# Reading a Binder Interface Around an Exposed Arginine

The most distinctive feature of this site is an arginine in a loop, with lysines close by and a greasy patch of phenylalanines beyond them. A binder here has to answer positive charge and cover oily surface at the same time. The target is a GNAT-family acetyltransferase from *Anaerofustis*, possibly one domain of a longer protein; enzymes of this family transfer acetyl groups from acetyl-CoA.

Target sequence: MYETNIINLNELNEEKKTEAVKIFTKGFKNTLTFADEDEALKLFLLSFDFKMMYVYIKDDEVLGVLGVSTLKNRVYDFKEDVCRQIFKRKGKFIYKQLRMSTDNIPIKNEEQIYIELLTTCENHRNKGIAGKLLDFTYDMKGYEECHLEVLSKNVNAHRLYKKLGFEEYKKSFNFFTFIQGLGSPIFMKKTK

The starting binder was a minibinder of 63 residues.

Starting binder sequence: NLKDALIELLEKMKKAKKNGKKLSRKELQIAIALIQKVIDDDDDDDDELLDEVMELIFEYIRQ

Modelled complex:
Amino acid sequence: MYETNIINLNELNEEKKTEAVKIFTKGFKNTLTFADEDEALKLFLLSFDFKMMYVYIKDDEVLGVLGVSTLKNRVYDFKEDVCRQIFKRKGKFIYKQLRMSTDNIPIKNEEQIYIELLTTCENHRNKGIAGKLLDFTYDMKGYEECHLEVLSKNVNAHRLYKKLGFEEYKKSFNFFTFIQGLGSPIFMKKTK
Amino acid sequence: NLKDALIELLEKMKKAKKNGKKLSRKELQIAIALIQKVIDDDDDDDDELLDEVMELIFEYIRQ
Repeated sequence: MYETNIINLNELNEEKKTEAVKIFTKGFKNTLTFADEDEALKLFLLSFDFKMMYVYIKDDEVLGVLGVSTLKNRVYDFKEDVCRQIFKRKGKFIYKQLRMSTDNIPIKNEEQIYIELLTTCENHRNKGIAGKLLDFTYDMKGYEECHLEVLSKNVNAHRLYKKLGFEEYKKSFNFFTFIQGLGSPIFMKKTK
Repeated sequence: NLKDALIELLEKMKKAKKNGKKLSRKELQIAIALIQKVIDDDDDDDDELLDEVMELIFEYIRQ
């Protein structure tokens, strides 16, 4: 059966793009502590490549957001001038923090796709939205491996990814998530 | 004053780098807190010094 609820965000209007980015900033609130809600929204509206993003939509409501990257096409495009405009004198520091957290993706070739972000609304009764977005990514043509990152303290997501067939292959350190009390990156992959 | 503290931090970090010594995570947290206080003081006179300290902090974090 074709999953008709998953749509490329670039095909949707500006109101839906804004709705998706709001879901992202709420889902990643604990990581985005350097910004208030309005600052985070402005930053990511200007920093996402929407061609690399997908949403799960039901009854005209965005319920889940997925962003993917490959070696050639990244979902994030942070620019220092945007950061300086939004955050003023803090902008250069925040830009470097964002780049440090996102520049080193774990994939190494064009047969690998990386899940940069995945978040869903709290409606557990519409269950498996995260699983559907993960399956959607895994099923994308042209890739042999699907990679993702989970922070070590996010035990529920880690358990879900293991249940879905992802296997750990690398643990790393991120200074900012560590001092935020969110743990360190665990990289996982699912091979076809 | 905050500028003198920032100069002191810069010299400490330069010396540690020359000697191949790493800064602890706690030292880096303290350095970042000082940078935030300098930024909050809203004195643009420190911007070049601030940039130099920032570059060194991120070099240490990447190690």

The arginine is the target's Arg89. In the starting design, the binder met it with the loop between helices 2 and 3: Asp44 and Asp47 formed salt bridges with it, and the backbones of Val38, Ile39 and Asp43 hydrogen-bonded to it. Along helix 3, Asp51 and Glu55 paired with the target's lysines, while Phe58 and Ile61 lay over its oily surface. Helix 2 added Arg25, Leu28, Gln29 and Ile32, mostly against the target's Phe173, Phe175 and Phe178.

Everything below, structures and outcomes alike, was computed rather than measured: each swap was judged by how well a structure-prediction model rated the resulting interface. Whether any of these designs really binds is unknown.

## Helix 3 beside Lys92 and Phe93

The first variant carried one swap, M54I, in the middle of the binder's helix 3. It was a far better predicted binder than the starting design, and it became the baseline. Met54 had rested against the target's Lys92 and Phe93, and Ile54 touched the same two residues. Nearby, the binder's Asp51 exchanged its salt bridge with the target's Lys92 for one with Arg84. Both side chains are nonpolar, so either suits Phe93; the contacts alone do not explain so large a gain.

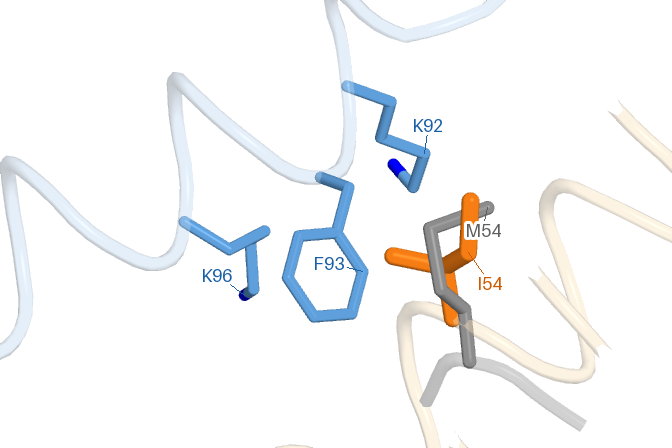
Close-up of M54I, with the old side chain in gray, the new one in orange and the target's Lys92, Phe93 and Lys96 in blue. Only one of the repeated predictions is pictured each time, with dashes for its possible hydrogen bonds; the text goes by what most predictions agree on, which may be fewer bonds.

The next variant changed the same position again, with I54Q. Its predicted binding was far weaker, so the M54I design remained the baseline. Ile54 had been covering the target's Lys92 and Phe93; with Gln54 the model no longer placed the binder reliably, so no new contacts can be read. A likely reason is polarity: glutamine's amide is a poor match for the face of a phenylalanine.

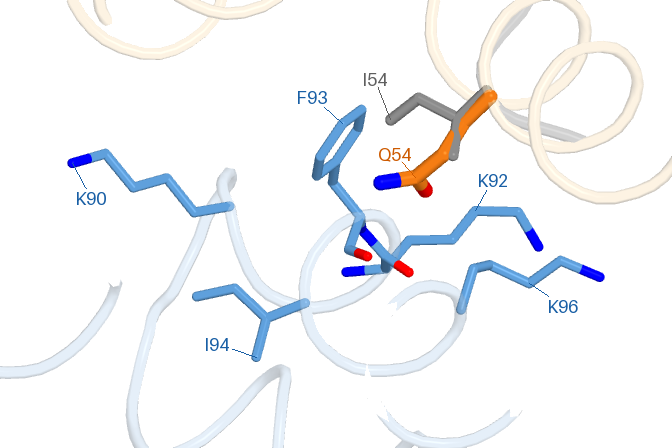
Close-up of I54Q, laid onto the earlier design's pose, with the target's Lys90, Lys92, Phe93, Ile94 and Lys96 drawn.

Two swaps came together in the following variant: L50P, near the start of helix 3, and Q63G, at the binder's last residue. The calculation strongly disfavored the pair, and the baseline was unchanged. Leu50 had only grazed the target's Arg89, and Gln63 had no lasting contact with the target. The model gave no dependable placement for the variant. Proline commonly disrupts helices, so L50P may have disturbed the helix that carries much of the interface, though this test could not separate the two swaps.

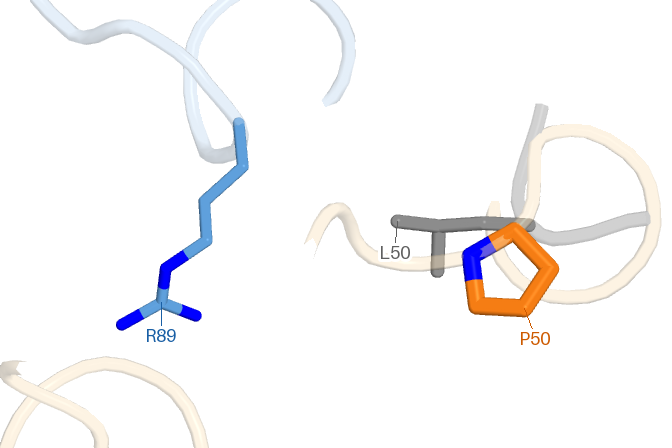
Close-up of L50P, with the target's Arg89 drawn.

## Helix 2 over Phe175, and the lysines opposite helix 3

The next variant paired L28I, on helix 2, with Q63M at the chain's end. Predicted affinity was essentially unchanged, and the baseline stayed in place. Leu28 had sat against the target's Phe175, and Ile28 did the same. Met63, like Gln63, found no steady partner. The binder's Gln29 lost its contact with the target's Ile179, at no visible cost overall. Leucine and isoleucine are similar in size and both nonpolar, which fits the flat result.

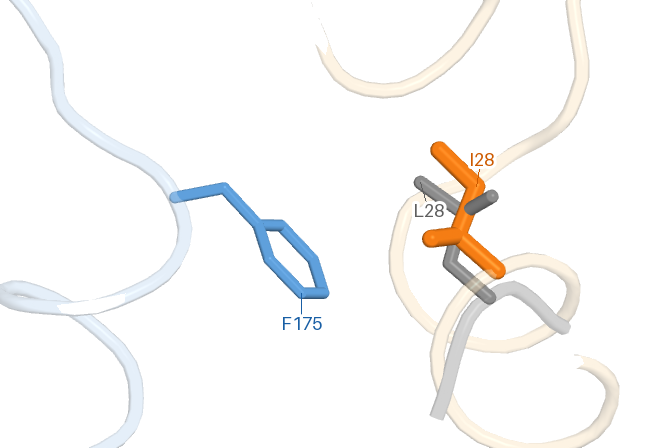
Close-up of L28I, with the target's Phe175 drawn.

I35V on helix 2 was then combined with E55K on helix 3. The predicted effect was strongly negative, and the baseline held. Ile35 had touched the target's Phe93, while Glu55 had formed salt bridges with the target's Lys92 and Lys96. The model could not settle on a pose for the variant. E55K put a positive charge where a negative one had faced two lysines, so repulsion is a plausible cause. The smaller Val35 may also have contributed, and the test does not divide the blame.

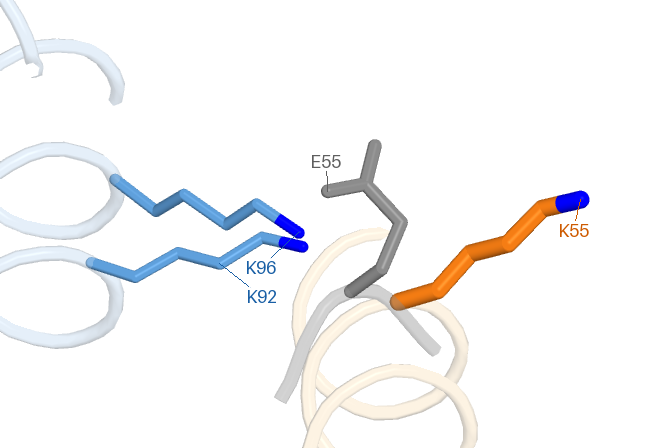
Close-up of E55K, with the target's Lys92 and Lys96 drawn.

## The loop at Arg89 and the two helices beside it

D43V, in the loop, and D51E, on helix 3, were tried together. This was a poorer predicted binder, and the baseline was kept. Asp43 had made a backbone hydrogen bond to the target's Arg89; Val43 merely brushed that residue. Glu51 kept what Asp51 had, a salt bridge with the target's Arg84 and contact with Lys92, and the binder's Asp40 gained a salt bridge with Lys90. The loss of a negative charge beside Arg89 may have mattered, but the pairing leaves that unproven.

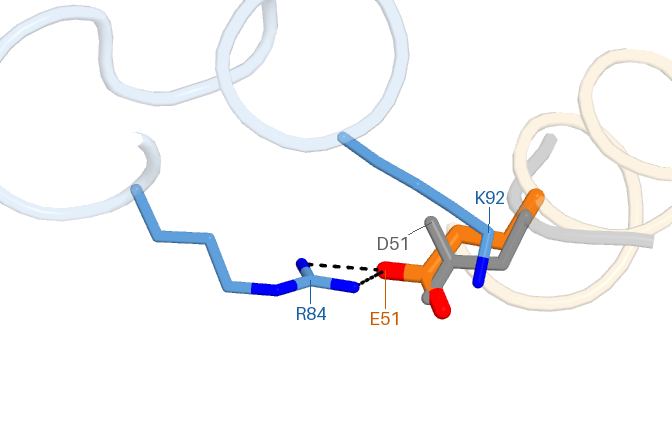
Close-up of D51E, with the target's Arg84 and Lys92 drawn.

The following variant joined Q29G, on helix 2, to D42Y, in the loop. Predicted binding was weaker, and the baseline did not change. Gln29 had lain against the target's Ile179; Gly29, with no side chain to offer, just skimmed Phe175. Asp42 had been at the edge of Arg89, and Tyr42 gained a backbone hydrogen bond to it. That gain did not rescue the variant. The lost side chain at 29 and the lost negative charge at 42 are both reasonable suspects.

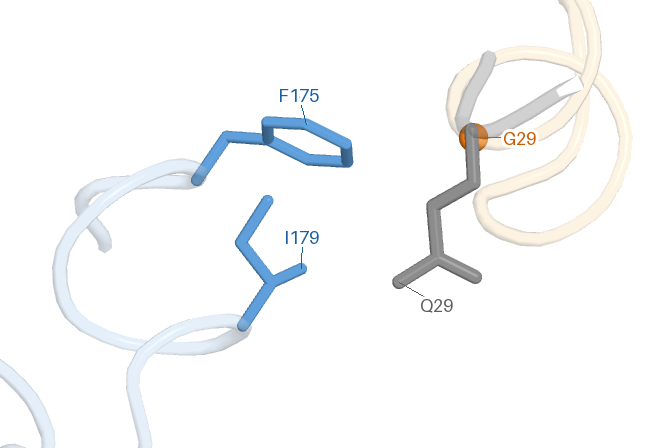
Close-up of Q29G, with the target's Phe175 and Ile179 drawn.

V38W, toward the end of helix 2, came next, together with I61V on helix 3. The calculation disfavored this variant by a wide margin, and the baseline stood. Trp38 kept the backbone hydrogen bond to the target's Arg89 that Val38 had made. Ile61 had touched the target's Met100, Phe175 and Phe176, and the smaller Val61 no longer reached Phe176, though the binder's Ile32 now did. The binder's Asp47 also lost its salt bridge with Arg89. The bulk of Trp38 may have crowded the area, but the cause remains shared between the swaps.

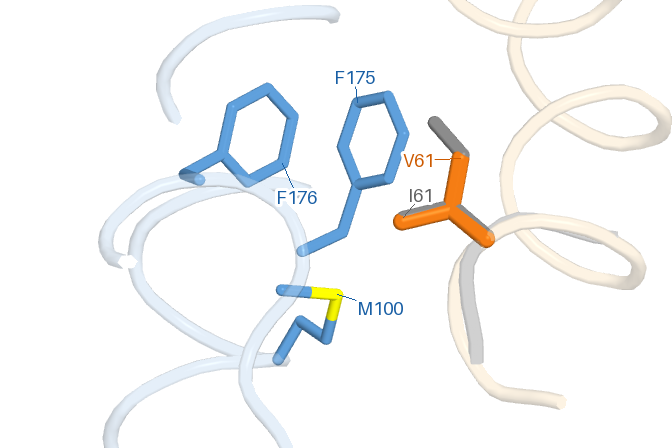
Close-up of I61V, with the target's Met100, Phe175 and Phe176 drawn.

## Phe58 and the end of helix 3

Two swaps on helix 3, F58W and R62V, were made at once. Predicted affinity decreased greatly, and the baseline was retained. Phe58 had touched five target residues: Phe93, Lys96, Gln97, Met100 and Phe176. Trp58 kept all but Phe93. Arg62 had rested on Met100, while Val62 had no steady contact. A new salt bridge between the binder's Asp46 and the target's Arg89 did not make up the difference. Tryptophan is aromatic too, but larger, and its size may have fitted this spot poorly.

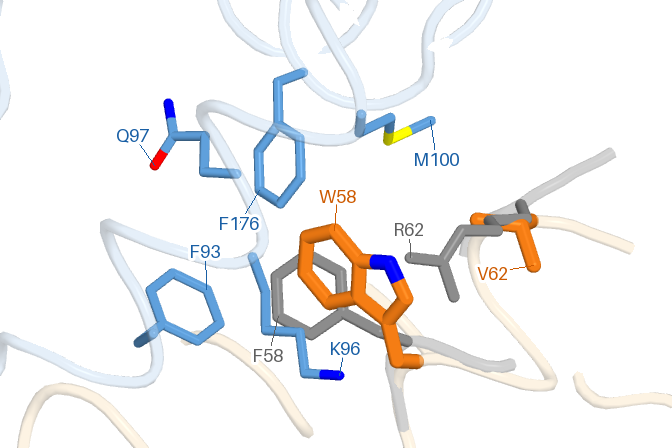
Close-up of F58W and R62V, with the target's Phe93, Lys96, Gln97, Met100 and Phe176 drawn.

## Helix 2 beside Lys90, and the start of helix 3

I35W, on helix 2, was tested alone. It was a poorer predicted binder, and the baseline was unaltered. Ile35 had touched the target's Phe93; Trp35 reached both Phe93 and Lys90, and the binder's Gln36 and Ile54 gained contacts with Lys90 and Lys96 respectively. Against those gains, the backbone hydrogen bond from the binder's Val38 to the target's Arg89 disappeared. The larger side chain may have shifted helix 2 slightly, trading a polar contact for more surface.

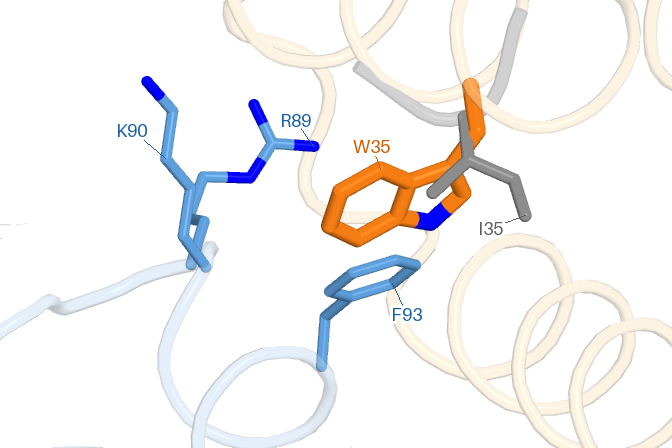
Close-up of I35W, with the target's Arg89, Lys90 and Phe93 drawn.

L50V then revisited the start of helix 3, this time by itself. Its predicted effect was negative, and the baseline remained. Leu50 and Val50 both made only marginal contact with the target's Arg89, so the interface itself does not explain the drop. Valine is smaller, and one possibility is that Leu50 mattered more for filling space within the binder than for touching the target.

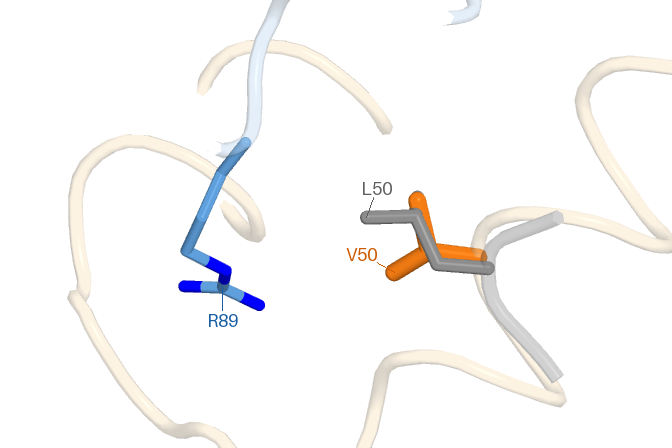
Close-up of L50V, with the target's Arg89 drawn.

I39Y was a single swap near the end of helix 2. Predicted binding was far weaker, and the baseline carried on. Tyr39 kept the backbone hydrogen bond to the target's Arg89 and the contacts with Arg89 and Lys90, and even added Phe93. A contact count would have called this an improvement. The contacts do not reveal the problem; tyrosine's extra bulk may simply have been hard to accommodate.

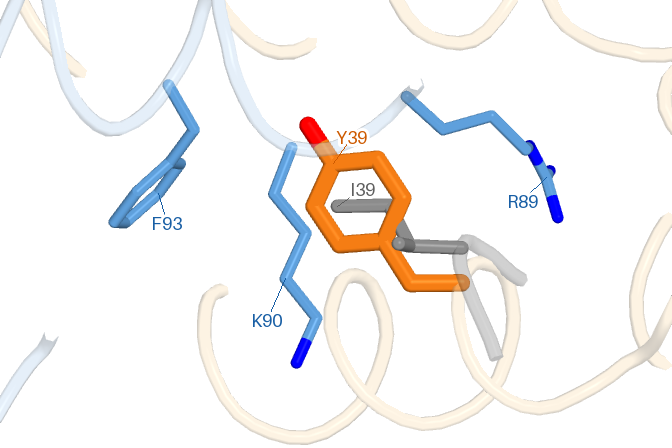
Close-up of I39Y, with the target's Arg89, Lys90 and Phe93 drawn.

## The chain's end, and both edges of the oily patch

Q63L changed only the binder's last residue. Predicted affinity stayed about level, and the baseline was not replaced. Neither Gln63 nor Leu63 held a steady contact with the target, which fits the lack of effect.

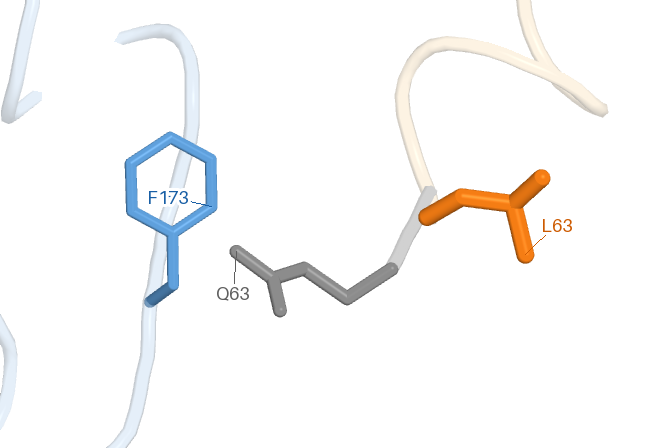
Close-up of Q63L, with the target's Phe173 drawn.

R25K, at the start of helix 2, was paired with F58A on helix 3. This was a much poorer predicted binder, and the baseline stayed. Arg25 had lain along the target's Phe173 and Phe178, and Phe58 had covered its five residues. With both changed, the model offered no pose worth trusting. Alanine removes the whole aromatic ring, so the lost cover at position 58 is a likely contributor, although R25K cannot be cleared.

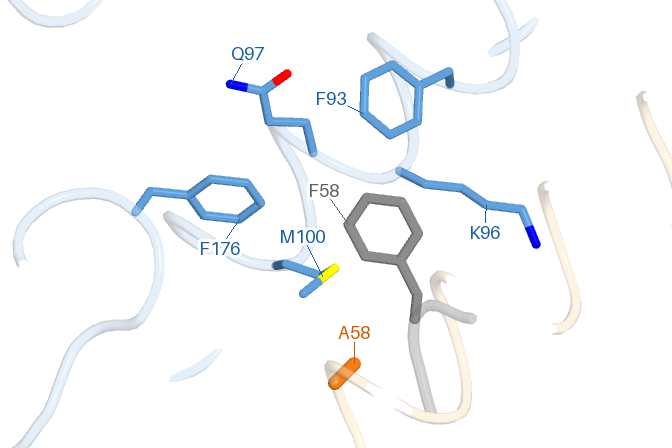
Close-up of F58A, with the target's Phe93, Lys96, Gln97, Met100 and Phe176 drawn.

R25M, on helix 2, was joined to D47S, at the start of helix 3. Predicted binding was stronger, by a plain margin, and this design became the new baseline, now carrying M54I, R25M and D47S. Arg25 had touched the target's Phe173 and Phe178; Met25 touched Phe175 and Phe178. Asp47 gave up its salt bridge with Arg89, and Ser47 stayed only at that residue's margin. Yet the binder's Asp42 and Asp46 both formed salt bridges with Arg89, so its charge was still answered. A nonpolar side chain suits phenylalanines, which may favor Met25, but the gain belongs to the pair.

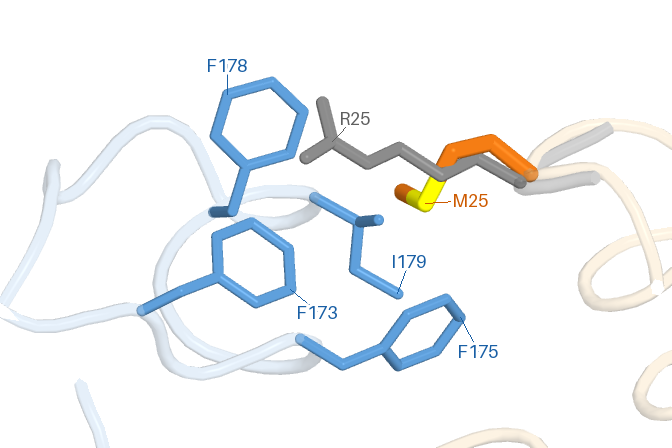
Close-up of R25M, with the target's Phe173, Phe175, Phe178 and Ile179 drawn.

## Phe58, Ile39 and Arg62 on the new baseline

F58Y was made alone. The calculation disfavored it heavily, and the new baseline was kept. Phe58 still touched the target's Phe93, Lys96, Gln97, Met100 and Phe176; with Tyr58 the predicted placement became unreliable. Tyrosine keeps the ring but adds a hydroxyl, so a polar group in a largely nonpolar setting is a plausible cause.

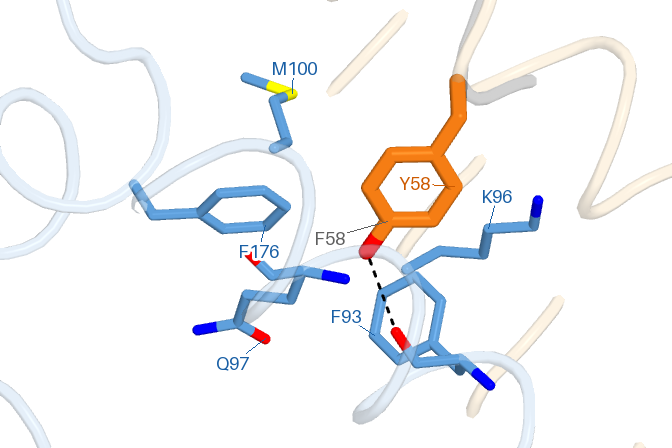
Close-up of F58Y, with the target's Phe93, Lys96, Gln97, Met100 and Phe176 drawn.

I39L, on helix 2, was combined with D51E on helix 3. Predicted affinity decreased, and the baseline was unchanged. Leu39 touched the target's Arg89, Lys90 and Phe93 but lost Ile39's backbone hydrogen bond to Arg89. Glu51 held Arg84 and added a salt bridge with Lys92. Elsewhere, the binder's Asp42 let go of Arg89 and Gln36 lost its hydrogen bond to Lys90, while Gln29 and Ile35 picked up nonpolar contacts. The weaker hold on Arg89 may account for the decline, though neither swap can be singled out.

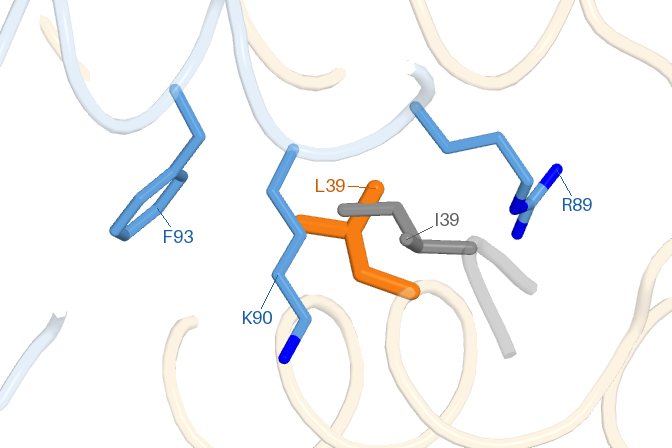
Close-up of I39L, with the target's Arg89, Lys90 and Phe93 drawn.

R62A, near the end of helix 3, was another single swap. It was neither a better nor a worse predicted binder to any meaningful degree, and the baseline stayed as it was. Arg62 had sat near the target's Lys96, positive beside positive. Ala62 removed that clash of charge but offered only a faint touch on Met100, and the binder's Gln36 lost its hydrogen bond to Lys90. Small gains and losses may have cancelled.

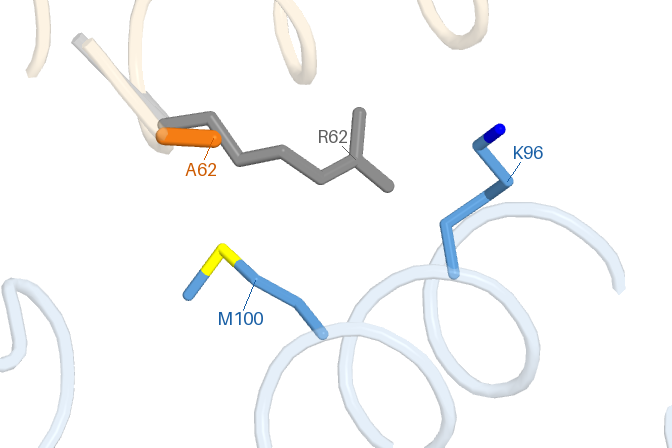
Close-up of R62A, with the target's Lys96 and Met100 drawn.

The best design overall was therefore the one carrying M54I, R25M and D47S, a far better predicted binder than the starting design.

Final binder sequence: NLKDALIELLEKMKKAKKNGKKLSMKELQIAIALIQKVIDDDDDDDSELLDEVIELIFEYIRQ

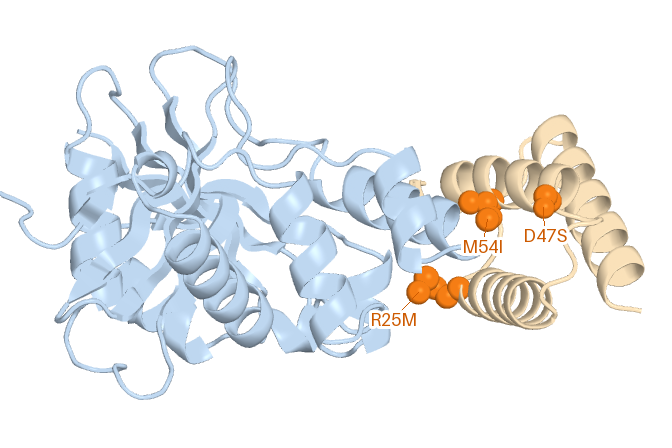
The whole final complex, with the target in pale blue, the binder in pale orange and the side chains that differ from the start as orange spheres.

## What this target wants from a binder

The predictions favor a binder that surrounds the target's Arg89 with negative charge. In the final design, Asp42, Asp44 and Asp46 formed salt bridges with it, while the backbones of Val38, Ile39 and Asp43 hydrogen-bonded to it. No single aspartate was proved essential: D47S was tolerated alongside R25M, when other acids took over.

On helix 3, they favor acids at positions 51 and 55, facing the target's Arg84, Lys92 and Lys96. Lysine at 55 looks unwise, though it was tried only with I35V. Glutamate at 51 kept its salt bridge, but both variants containing it also carried another swap and scored worse.

The clearest nonpolar lessons are at 54 and 58. Position 54 favored isoleucine over methionine, and strongly over polar glutamine. Position 58 favored phenylalanine: tyrosine failed alone, and tryptophan and alanine failed in company. Across helix 2, nonpolar side chains suit positions 28 and 32, with methionine at 25 promising but not isolated from D47S. Isoleucine was the best residue tried at 35 and 39, where tryptophan and tyrosine, respectively, added contacts yet lowered the prediction.

Finally, the predictions favor leaving Leu50 alone even though it hardly meets the target, and they give little weight to position 63 or to the arginine at 62. More contacts did not reliably mean a better prediction; the right size and polarity at each position mattered too.